Q: The target is a 2Fe-2S ferredoxin from Bacteroidota: MRELHDTCPWVIMICEGSKCSRLQKDLRRTFKSELKERGLKREVELVEMECTSRCKQGPVIAIQPANLWLGEVRETNVPQIIDEMFREEPA

The starting binder is a nanobody: QVQLVESGGGLVQPRGSLRLSCAASGFTGIFFAMSWYRQAPGKEREMVSTINGTRNKINYSDSVKGRFTISRDNAKNTVYLHMNSLKPEDTAVYYCNARDLLLNPWGQGTQVTVSS

Backbone model:
């Protein structure tokens, strides 16, 4: 086996379980659009994940390697999530 | 609960060195940013150094560039500040800060005193 090196520093995993997937179609699209508009396409990989038994807390995402699990994520939260991931501390 | 604990402060002579450590507990991931700030008596708290993201994008304030080095050990959830060529102007309480989307804890601080 062989390590891959052309990878993003962040991964956002988006739940595609049956309950989440109906709510999350626009969520994935919104993440993709916002990342592209900000020139962050190479900084974050969007990955679909199977159900993790958190569907009553849906829509569910995970931000790696932060190990940050978020429930009840809406399209309106997406700009804030990306802003906070890439905000530099004031000098 | 997430806690940050600084250590390594003390009294040192000019041109001396110290290494500060800040250990995070109650958190299993990687923070979006970990930073060192300092506050001297009668002054506002100022940023000293920040390490951002998973690939350690580093910033330094102009006053410490070339003298201080920040590093992070993600396996230990610990950030370090290596301080070299210390000056009396570096005397302050040094604070550790960490941030992700939901959390922004601060340590209680560690005193660094550079004698004149």
């Amino acid at each position: 086996m062989r390590e891959l090196h052309d990878t993003c520093p962040w991964v956002i995993m988006i739940c595609e379980g049956s309950k989440c997937s109906r709510l999350q179609k626009d969520l994935r699209r919104t993440f993709k659009s916002e990342l592209k508009e900000r020139g962050l396409k190479r900084e974050v990989e969007l990955v679909e994940m199977e159900c993790t038994s958190r569907c009553k807390q849906g829509p569910v995402i995970a931000i790696q390697p932060a190990n940050l699990w978020l429930g009840e994520v809406r399209e309106t939260n997406v700009p804030q999530i990306i802003d906070e991931m890439f905000r530099e501390e004031p000098a | 609960q997430v806690q940050l604990v600084e250590s390594g402060g003390g009294l040192v002579q000019p041109r001396g060195s110290l290494r500060l450590s800040c250990a995070a507990s109650g958190f299993t991931g990687i923070f979006f940013a970990m930073s060192w700030y300092r506050q001297a008596p009668g002054k506002e708290r100022e940023m000293v150094s920040t390490i951002n993201g998973t690939r350690n994008k580093i910033n330094y304030s102009d006053s410490v560039k070339g003298r201080f080095t920040i590093s992070r050990d993600n396996a230990k959830n610990t950030v370090y500040l290596h301080m070299n060529s210390l000056k009396p102007e570096d005397t302050a309480v040094y604070y550790c800060n960490a941030r992700d989307l939901l959390l922004n804890p601060w340590g209680q601080g560690t005193q660094v005193t550079v004698s004149s």

A: Every structure and binding outcome here is predicted from a modelled interface, not measured.

Q: Numbering each chain sequentially, is the binder mutant with A33I, R99V and L102D better than the start, our first reference?

A: No, it is predicted to be a far poorer binder, with no reliable pose. In the reference, binder Arg99 forms salt bridges with target Glu84 and Glu89, which valine cannot do. Ala33 rests on target Glu89 and Leu102 on target Leu70, so added bulk or charge there may also hurt.

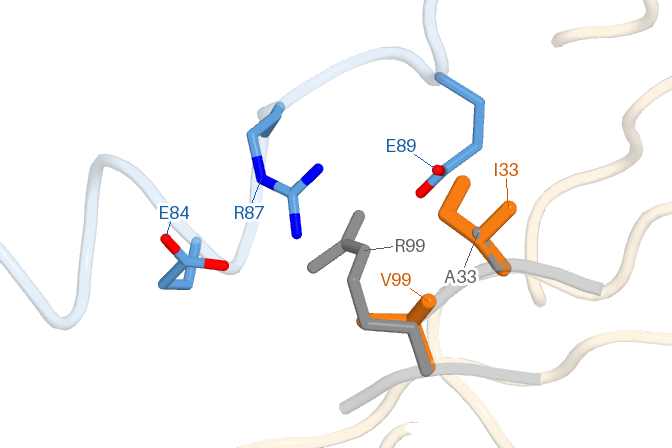
R99V and A33I on the reference pose, with old side chains gray, new ones orange, and target Glu84, Arg87 and Glu89 blue. Here and below, any dashes link polar atoms that lie close in one sampled model; only those that persist from model to model count as bonds in the text.

Q: I'm worried N52D with L101R might wreck binding. Should I be?

A: Yes, binding is predicted to worsen sharply, and placement becomes uncertain. Binder Asn52 only grazes the target, but Leu101 sits against target Leu68, Leu70, Ile81 and Glu84. That mostly greasy patch probably suits arginine poorly.

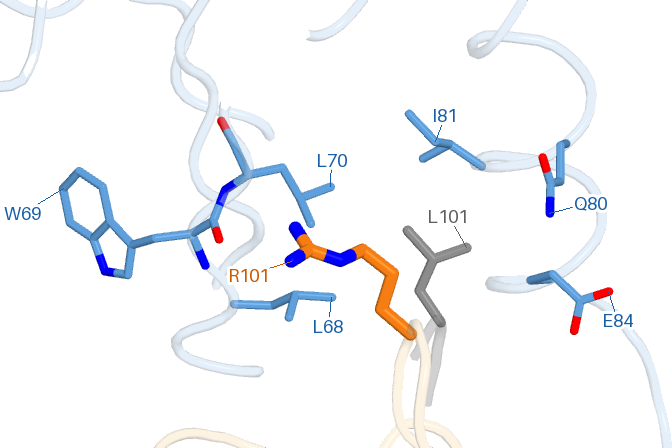
L101R on the reference pose, beside target Leu68, Leu70, Ile81 and Glu84.

Q: Would you expect G29I, F32V and R55Y to destabilise the complex?

A: Yes, severely, with no convincing pose predicted. Binder Phe32 spans target Trp10, Ala66, Leu68, Glu84 and Met85, a surface valine is probably too small to cover. Arg55's hydrogen bond to the target Thr7 backbone is also at risk.

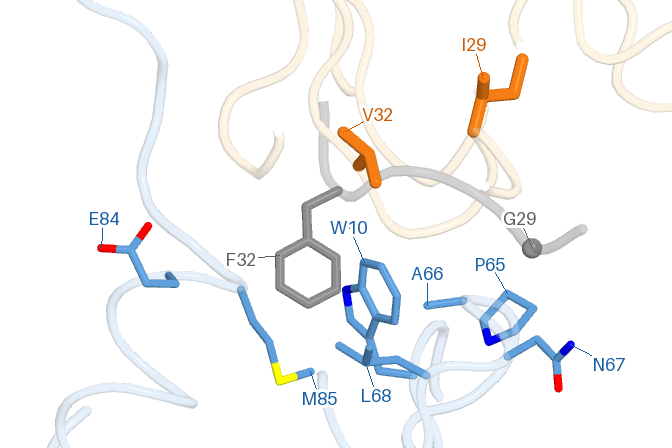
F32V and G29I on the reference pose, near target Trp10, Ala66 and Met85.

Q: I'm considering ordering the G29I, I30F, F32V mutant. Does it bind better or worse?

A: Much worse in the prediction, which leaves the pose unresolved. The binder again loses the Phe32 ring, and a new ring replacing Ile30, which lies against target Pro65, apparently cannot compensate.

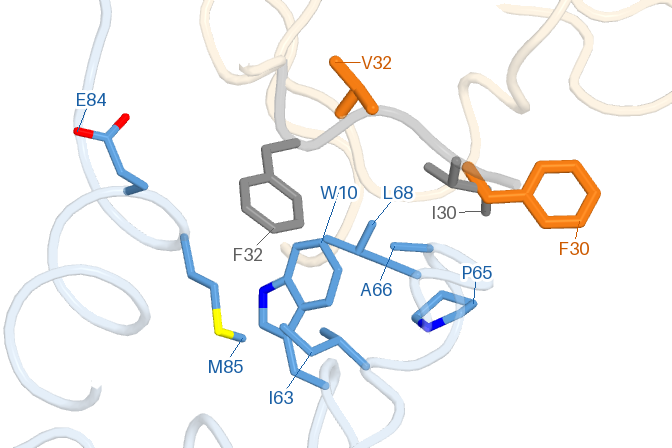
F32V and I30F on the reference pose, near target Trp10, Pro65 and Leu68.

Q: Do G29V, T54S and L101F make a better binder than the reference?

A: No, a far poorer one is predicted, without a dependable pose. Serine lacks the methyl of binder Thr54, which meets target Pro9, Trp10 and Pro65. Phenylalanine may crowd Leu101's site, and replacing the flexible Gly29 may strain its loop.

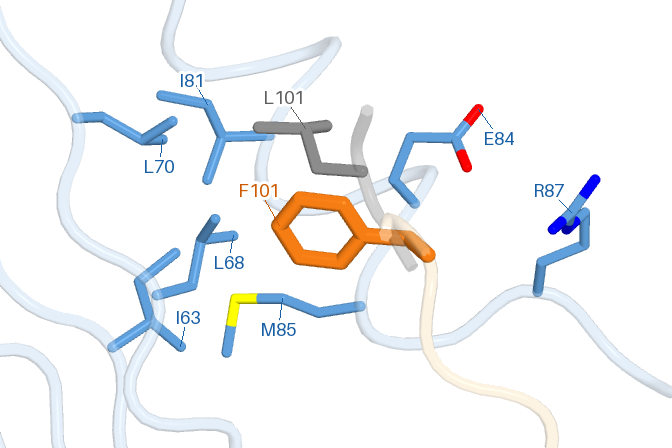
L101F among target Leu68, Leu70, Ile81 and Glu84.

Q: Should I worry about G29I, I30V and N59K?

A: Yes, predicted binding falls steeply, and no clear pose emerges. Binder Gly29 and Asn59 only brush the target, and Ile30 leans on target Pro65, so contacts explain little. Each mutant replacing Gly29 so far fares badly, though always alongside other edits.

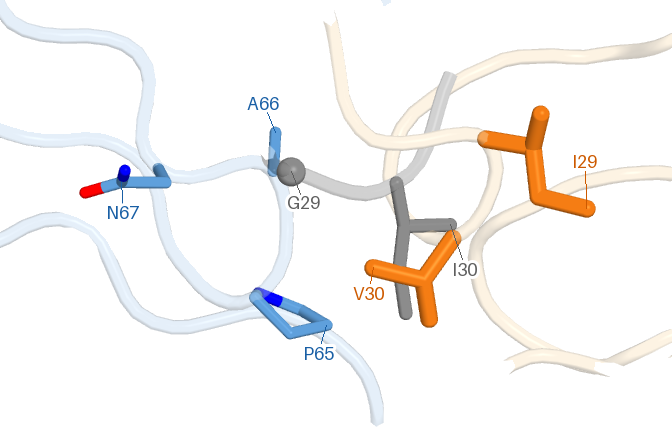
I30V and G29I on the reference pose, by target Pro65, Ala66 and Asn67.

Q: Would F32M with R55M destabilise the complex?

A: Yes, it is predicted to be much less stable. Binder Met32 keeps target Trp10 and Met85 but loses Ala66, Leu68 and Glu84, suggesting a flexible chain covers less than a ring. Met55 trades target Thr7 and Pro9 for Phe86, and binder Leu101 loses target Leu70.

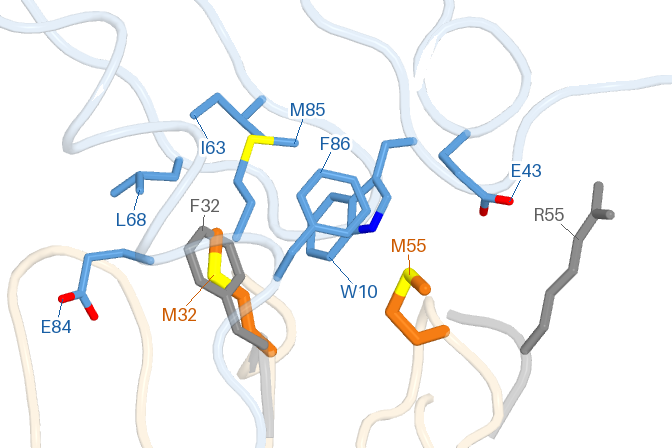
F32M and R55M with target Trp10, Met85 and Phe86.

Q: If I order N52R, G53L and L102M together, is binding better or worse?

A: Better; predicted binding improves, and this becomes the reference. Binder Arg52 hydrogen-bonds to the target Arg87 backbone, and Leu53 covers target Trp10, Pro65 and Ala66, where their predecessors hardly reach. These gains plausibly outweigh Met102 leaving target Leu70 and binder Thr28 losing its hydrogen bond to target Asn67.

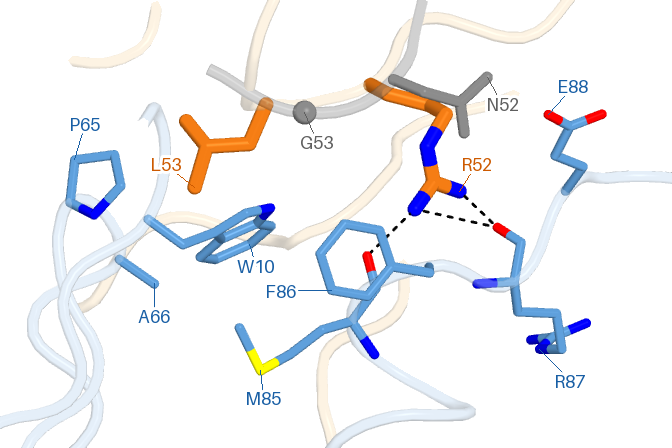
N52R and G53L with target Trp10, Pro65, Ala66 and Arg87.

Q: Is the I30L, D100E version better than this new reference?

A: Yes, it is the better binder in the model, and both edits carry forward. Binder Leu30 keeps isoleucine's packing and backbone hydrogen bond with target Ala66, while Glu100, like aspartate, skims target Leu68 and Glu84. The contacts don't explain the gain.

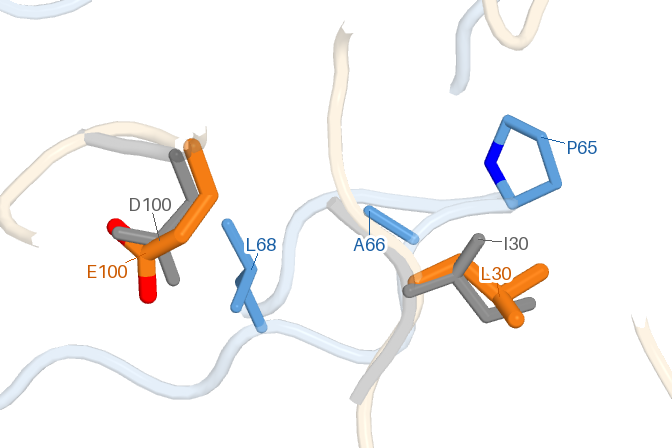
I30L and D100E near target Pro65, Ala66 and Leu68.

Q: Could L30T, T54Y and N56D wreck binding?

A: No, they are predicted to enhance it, and this mutant becomes the reference. Binder Tyr54 keeps target Pro9 and Trp10, exchanges Pro65 for Glu43 and Phe86, and hydrogen-bonds to Glu43 instead of Trp10. A long, hydroxyl-tipped ring seems to suit this mixed surface, although the edit isn't isolated.

Binder Thr30 still holds target Ala66, and position 56 makes no lasting contact. Binder Arg52 shifts a hydrogen bond from the backbone of target Met85 to Phe86, while binder Lys57 loses its salt bridge to target Glu88.

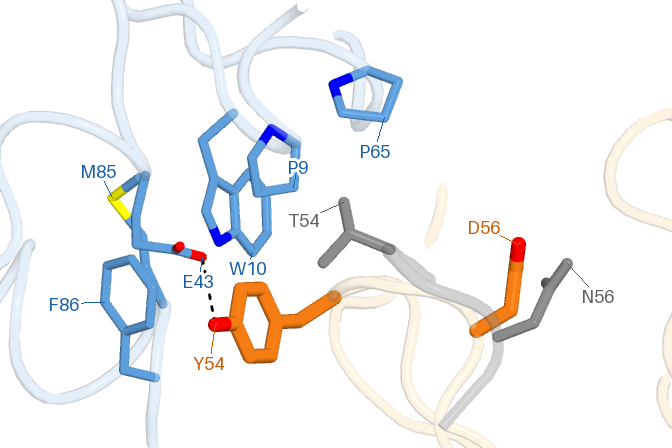
T54Y and N56D with target Pro9, Trp10, Glu43 and Phe86.

Q: Would you expect R52Y, R55Y and R99I to destabilise the complex?

A: Yes, greatly, and the prediction settles on no pose. In the reference, binder Arg55 pairs with target Glu43, Arg99 pairs with target Glu84 and Glu89, and Arg52 bonds to the target backbone. Removing these positive charges probably spoils the match to an acidic surface.

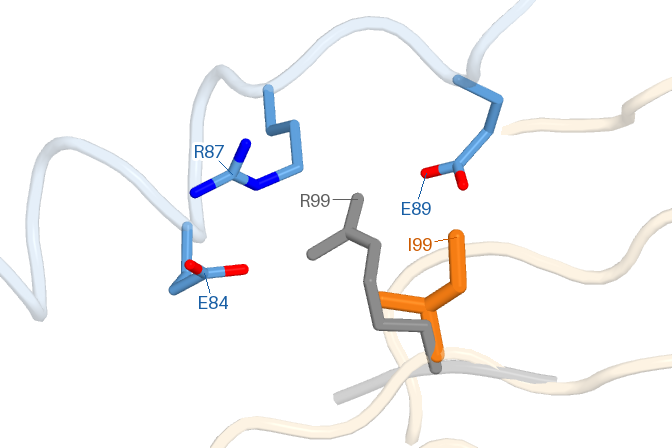
R99I on the reference pose, beside target Glu84, Arg87 and Glu89.

Q: Before I order it, does the T50N, R99E, L101T mutant bind better or worse?

A: Worse; predicted binding drops a long way. Binder Glu99 gains a salt bridge to target Arg87 but loses arginine's bridges and faces the like charge of target Glu84. Asn50 gives up threonine's contact with target Glu89, and the shorter Thr101 scarcely reaches leucine's patch.

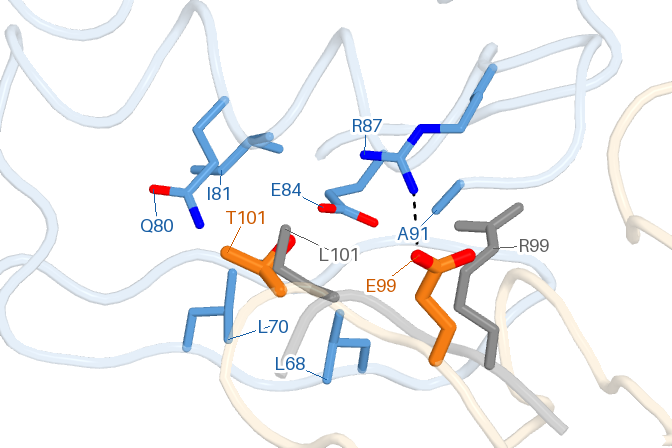
L101T and R99E with target Leu70, Ile81, Glu84 and Arg87.

Q: Do L53F, Y54I and E100I improve on the reference?

A: No, the modelled binder is much poorer. Binder Phe53 loses leucine's hold on target Trp10, Pro65 and Ala66, perhaps through excess bulk. Ile54 gives up target Glu43 and Phe86, while Ile100 rests on target Leu68, as Glu100 does in the current reference.

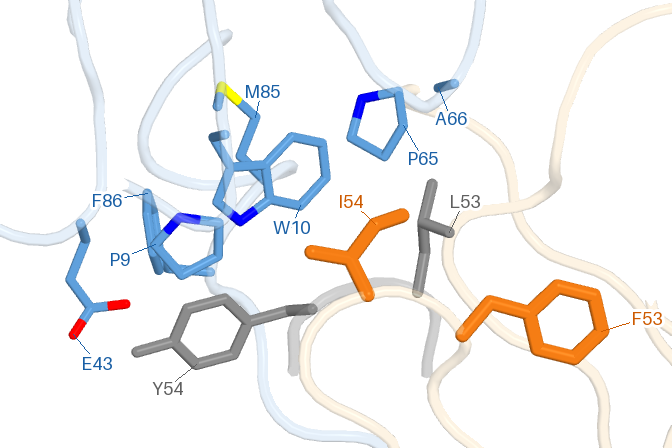
Y54I and L53F near target Trp10, Glu43, Pro65 and Phe86.

Q: Should R52E with R99P concern me?

A: Yes, binding is predicted to suffer heavily, with no trustworthy pose. Both binder arginines donate hydrogen bonds to the target backbone, which neither replacement side chain can do. Glu52 may also repel target Glu88, and proline may distort the binder's loop.

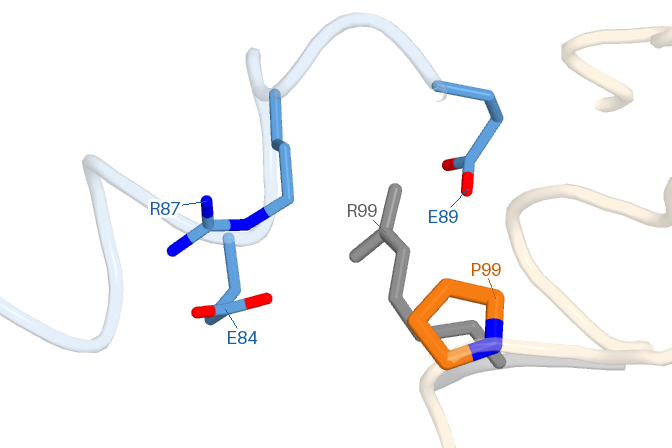
R99P on the reference pose, by target Glu84, Arg87 and Glu89.

Q: Would R52N, Y54T and E100D destabilise the complex?

A: Yes, a large loss of stability is predicted with these starting residues restored. Binder Asn52 drops arginine's bonds to the target backbone, while Thr54 and Asp100 keep only glancing contacts. Binder Arg55 also loses target Pro9 and Glu43, suggesting that neighbours in this loop support one another.

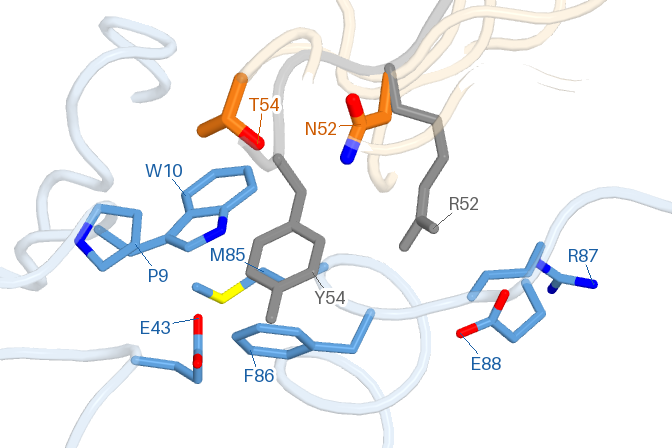
Y54T and R52N with target Pro9, Glu43, Phe86 and Arg87.

Q: I'm weighing an order for T30I, Y54I and E100L. Better or worse?

A: Worse; predicted binding drops. Binder Ile30 and Leu100 preserve contact with target Ala66 and Leu68, but Ile54 loses target Pro9, Glu43 and Phe86. Binder Arg52's bonds to the target backbone also go. New contacts, including binder Phe27 against target Asn67, may soften the loss.

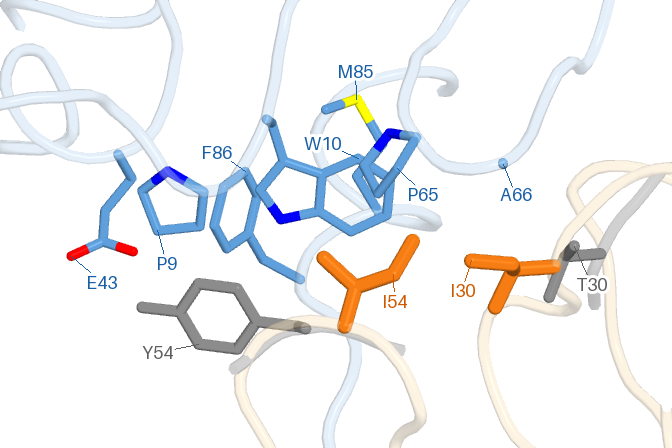
Y54I and T30I near target Trp10, Glu43, Pro65 and Ala66.

Q: Is the T30I, Y54T version a better binder?

A: No, it is predicted to be far poorer. Binder Ile30 keeps target Ala66, whereas Thr54 hydrogen-bonds to target Trp10 but misses Glu43 and Phe86. Binder Arg52 also loses target Phe86 and Glu88. Losing the tyrosine looks the likelier cause.

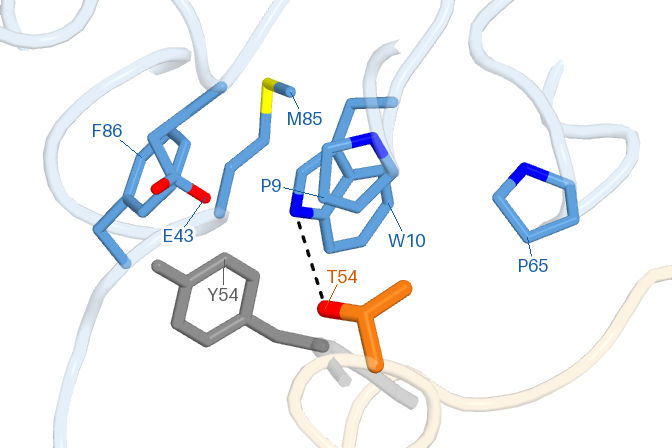
Y54T with target Pro9, Trp10, Glu43 and Phe86.

Q: Should I fear for binding with Y54P and R99T?

A: Yes, it is expected to weaken greatly. Binder Pro54 touches target Pro9, Trp10 and Pro65 but has no hydroxyl for Glu43. Thr99 makes no stable contact, leaving arginine's salt bridges and hydrogen bonds unreplaced.

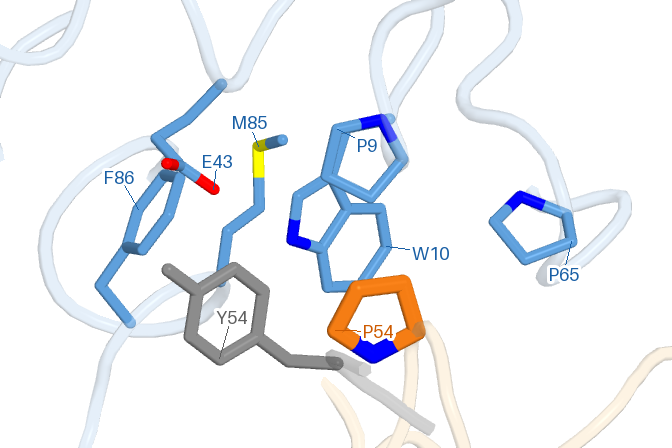
Y54P beside target Pro9, Trp10, Glu43 and Pro65.

Q: Would you expect L53V, Y54V and R99W to destabilise the complex?

A: Yes, the modelled complex is far less stable. Binder Trp99 lies along target Arg87 through Pro90 but forms no salt bridges. Val53 loses target Ala66, and Val54 loses target Glu43 and Phe86. New packing around target Pro90 apparently cannot make up the difference.

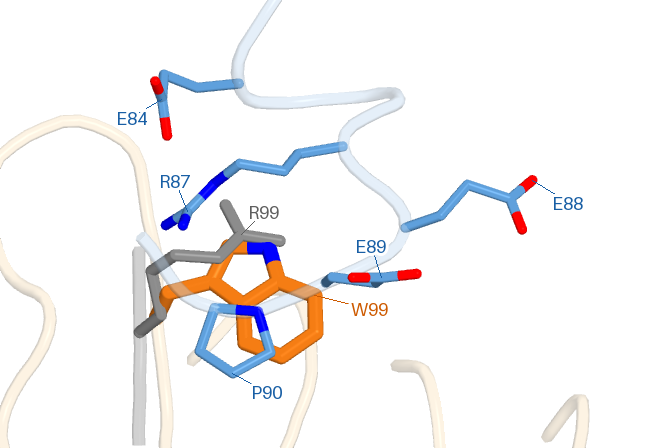
R99W with target Glu84, Arg87, Glu88, Glu89 and Pro90.

Q: Which design comes out best overall?

A: The one carrying I30T, N52R, G53L, T54Y, N56D, D100E and L102M, which is predicted to bind far better than the start, with a confidently modelled interface: QVQLVESGGGLVQPRGSLRLSCAASGFTGTFFAMSWYRQAPGKEREMVSTIRLYRDKINYSDSVKGRFTISRDNAKNTVYLHMNSLKPEDTAVYYCNARELMLNPWGQGTQVTVSS

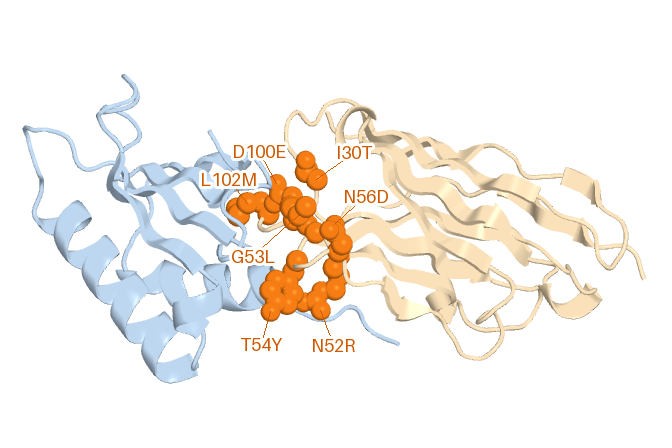
The final complex, with the target pale blue, the binder pale orange and side chains that differ from the start as orange spheres.

Q: What does this target want from a binder?

A: The predictions favor hydrophobic packing bordered by arginines. On the binder, that means an aromatic Phe32 against target Trp10, Leu68 and Met85, a medium-sized Leu53 over target Trp10, Pro65 and Ala66, and Leu101 against target Leu70 and Ile81. Tyr54 supplies a ring for target Pro9, Trp10 and Phe86 and a hydroxyl for Glu43.

Binder Arg99 pairs with target Glu84 and Glu89, Arg55 with target Glu43, and Arg52 with the backbone of target Phe86 and Arg87. Binder position 30 bonds to target Ala66 through its backbone and seems more tolerant.

The predictions disfavor mutants that remove those arginines, give up the rings at 32 or 54, put polar residues at 101 or add bulk at Gly29. Because the edits always come in groups, each of these preferences remains an inference.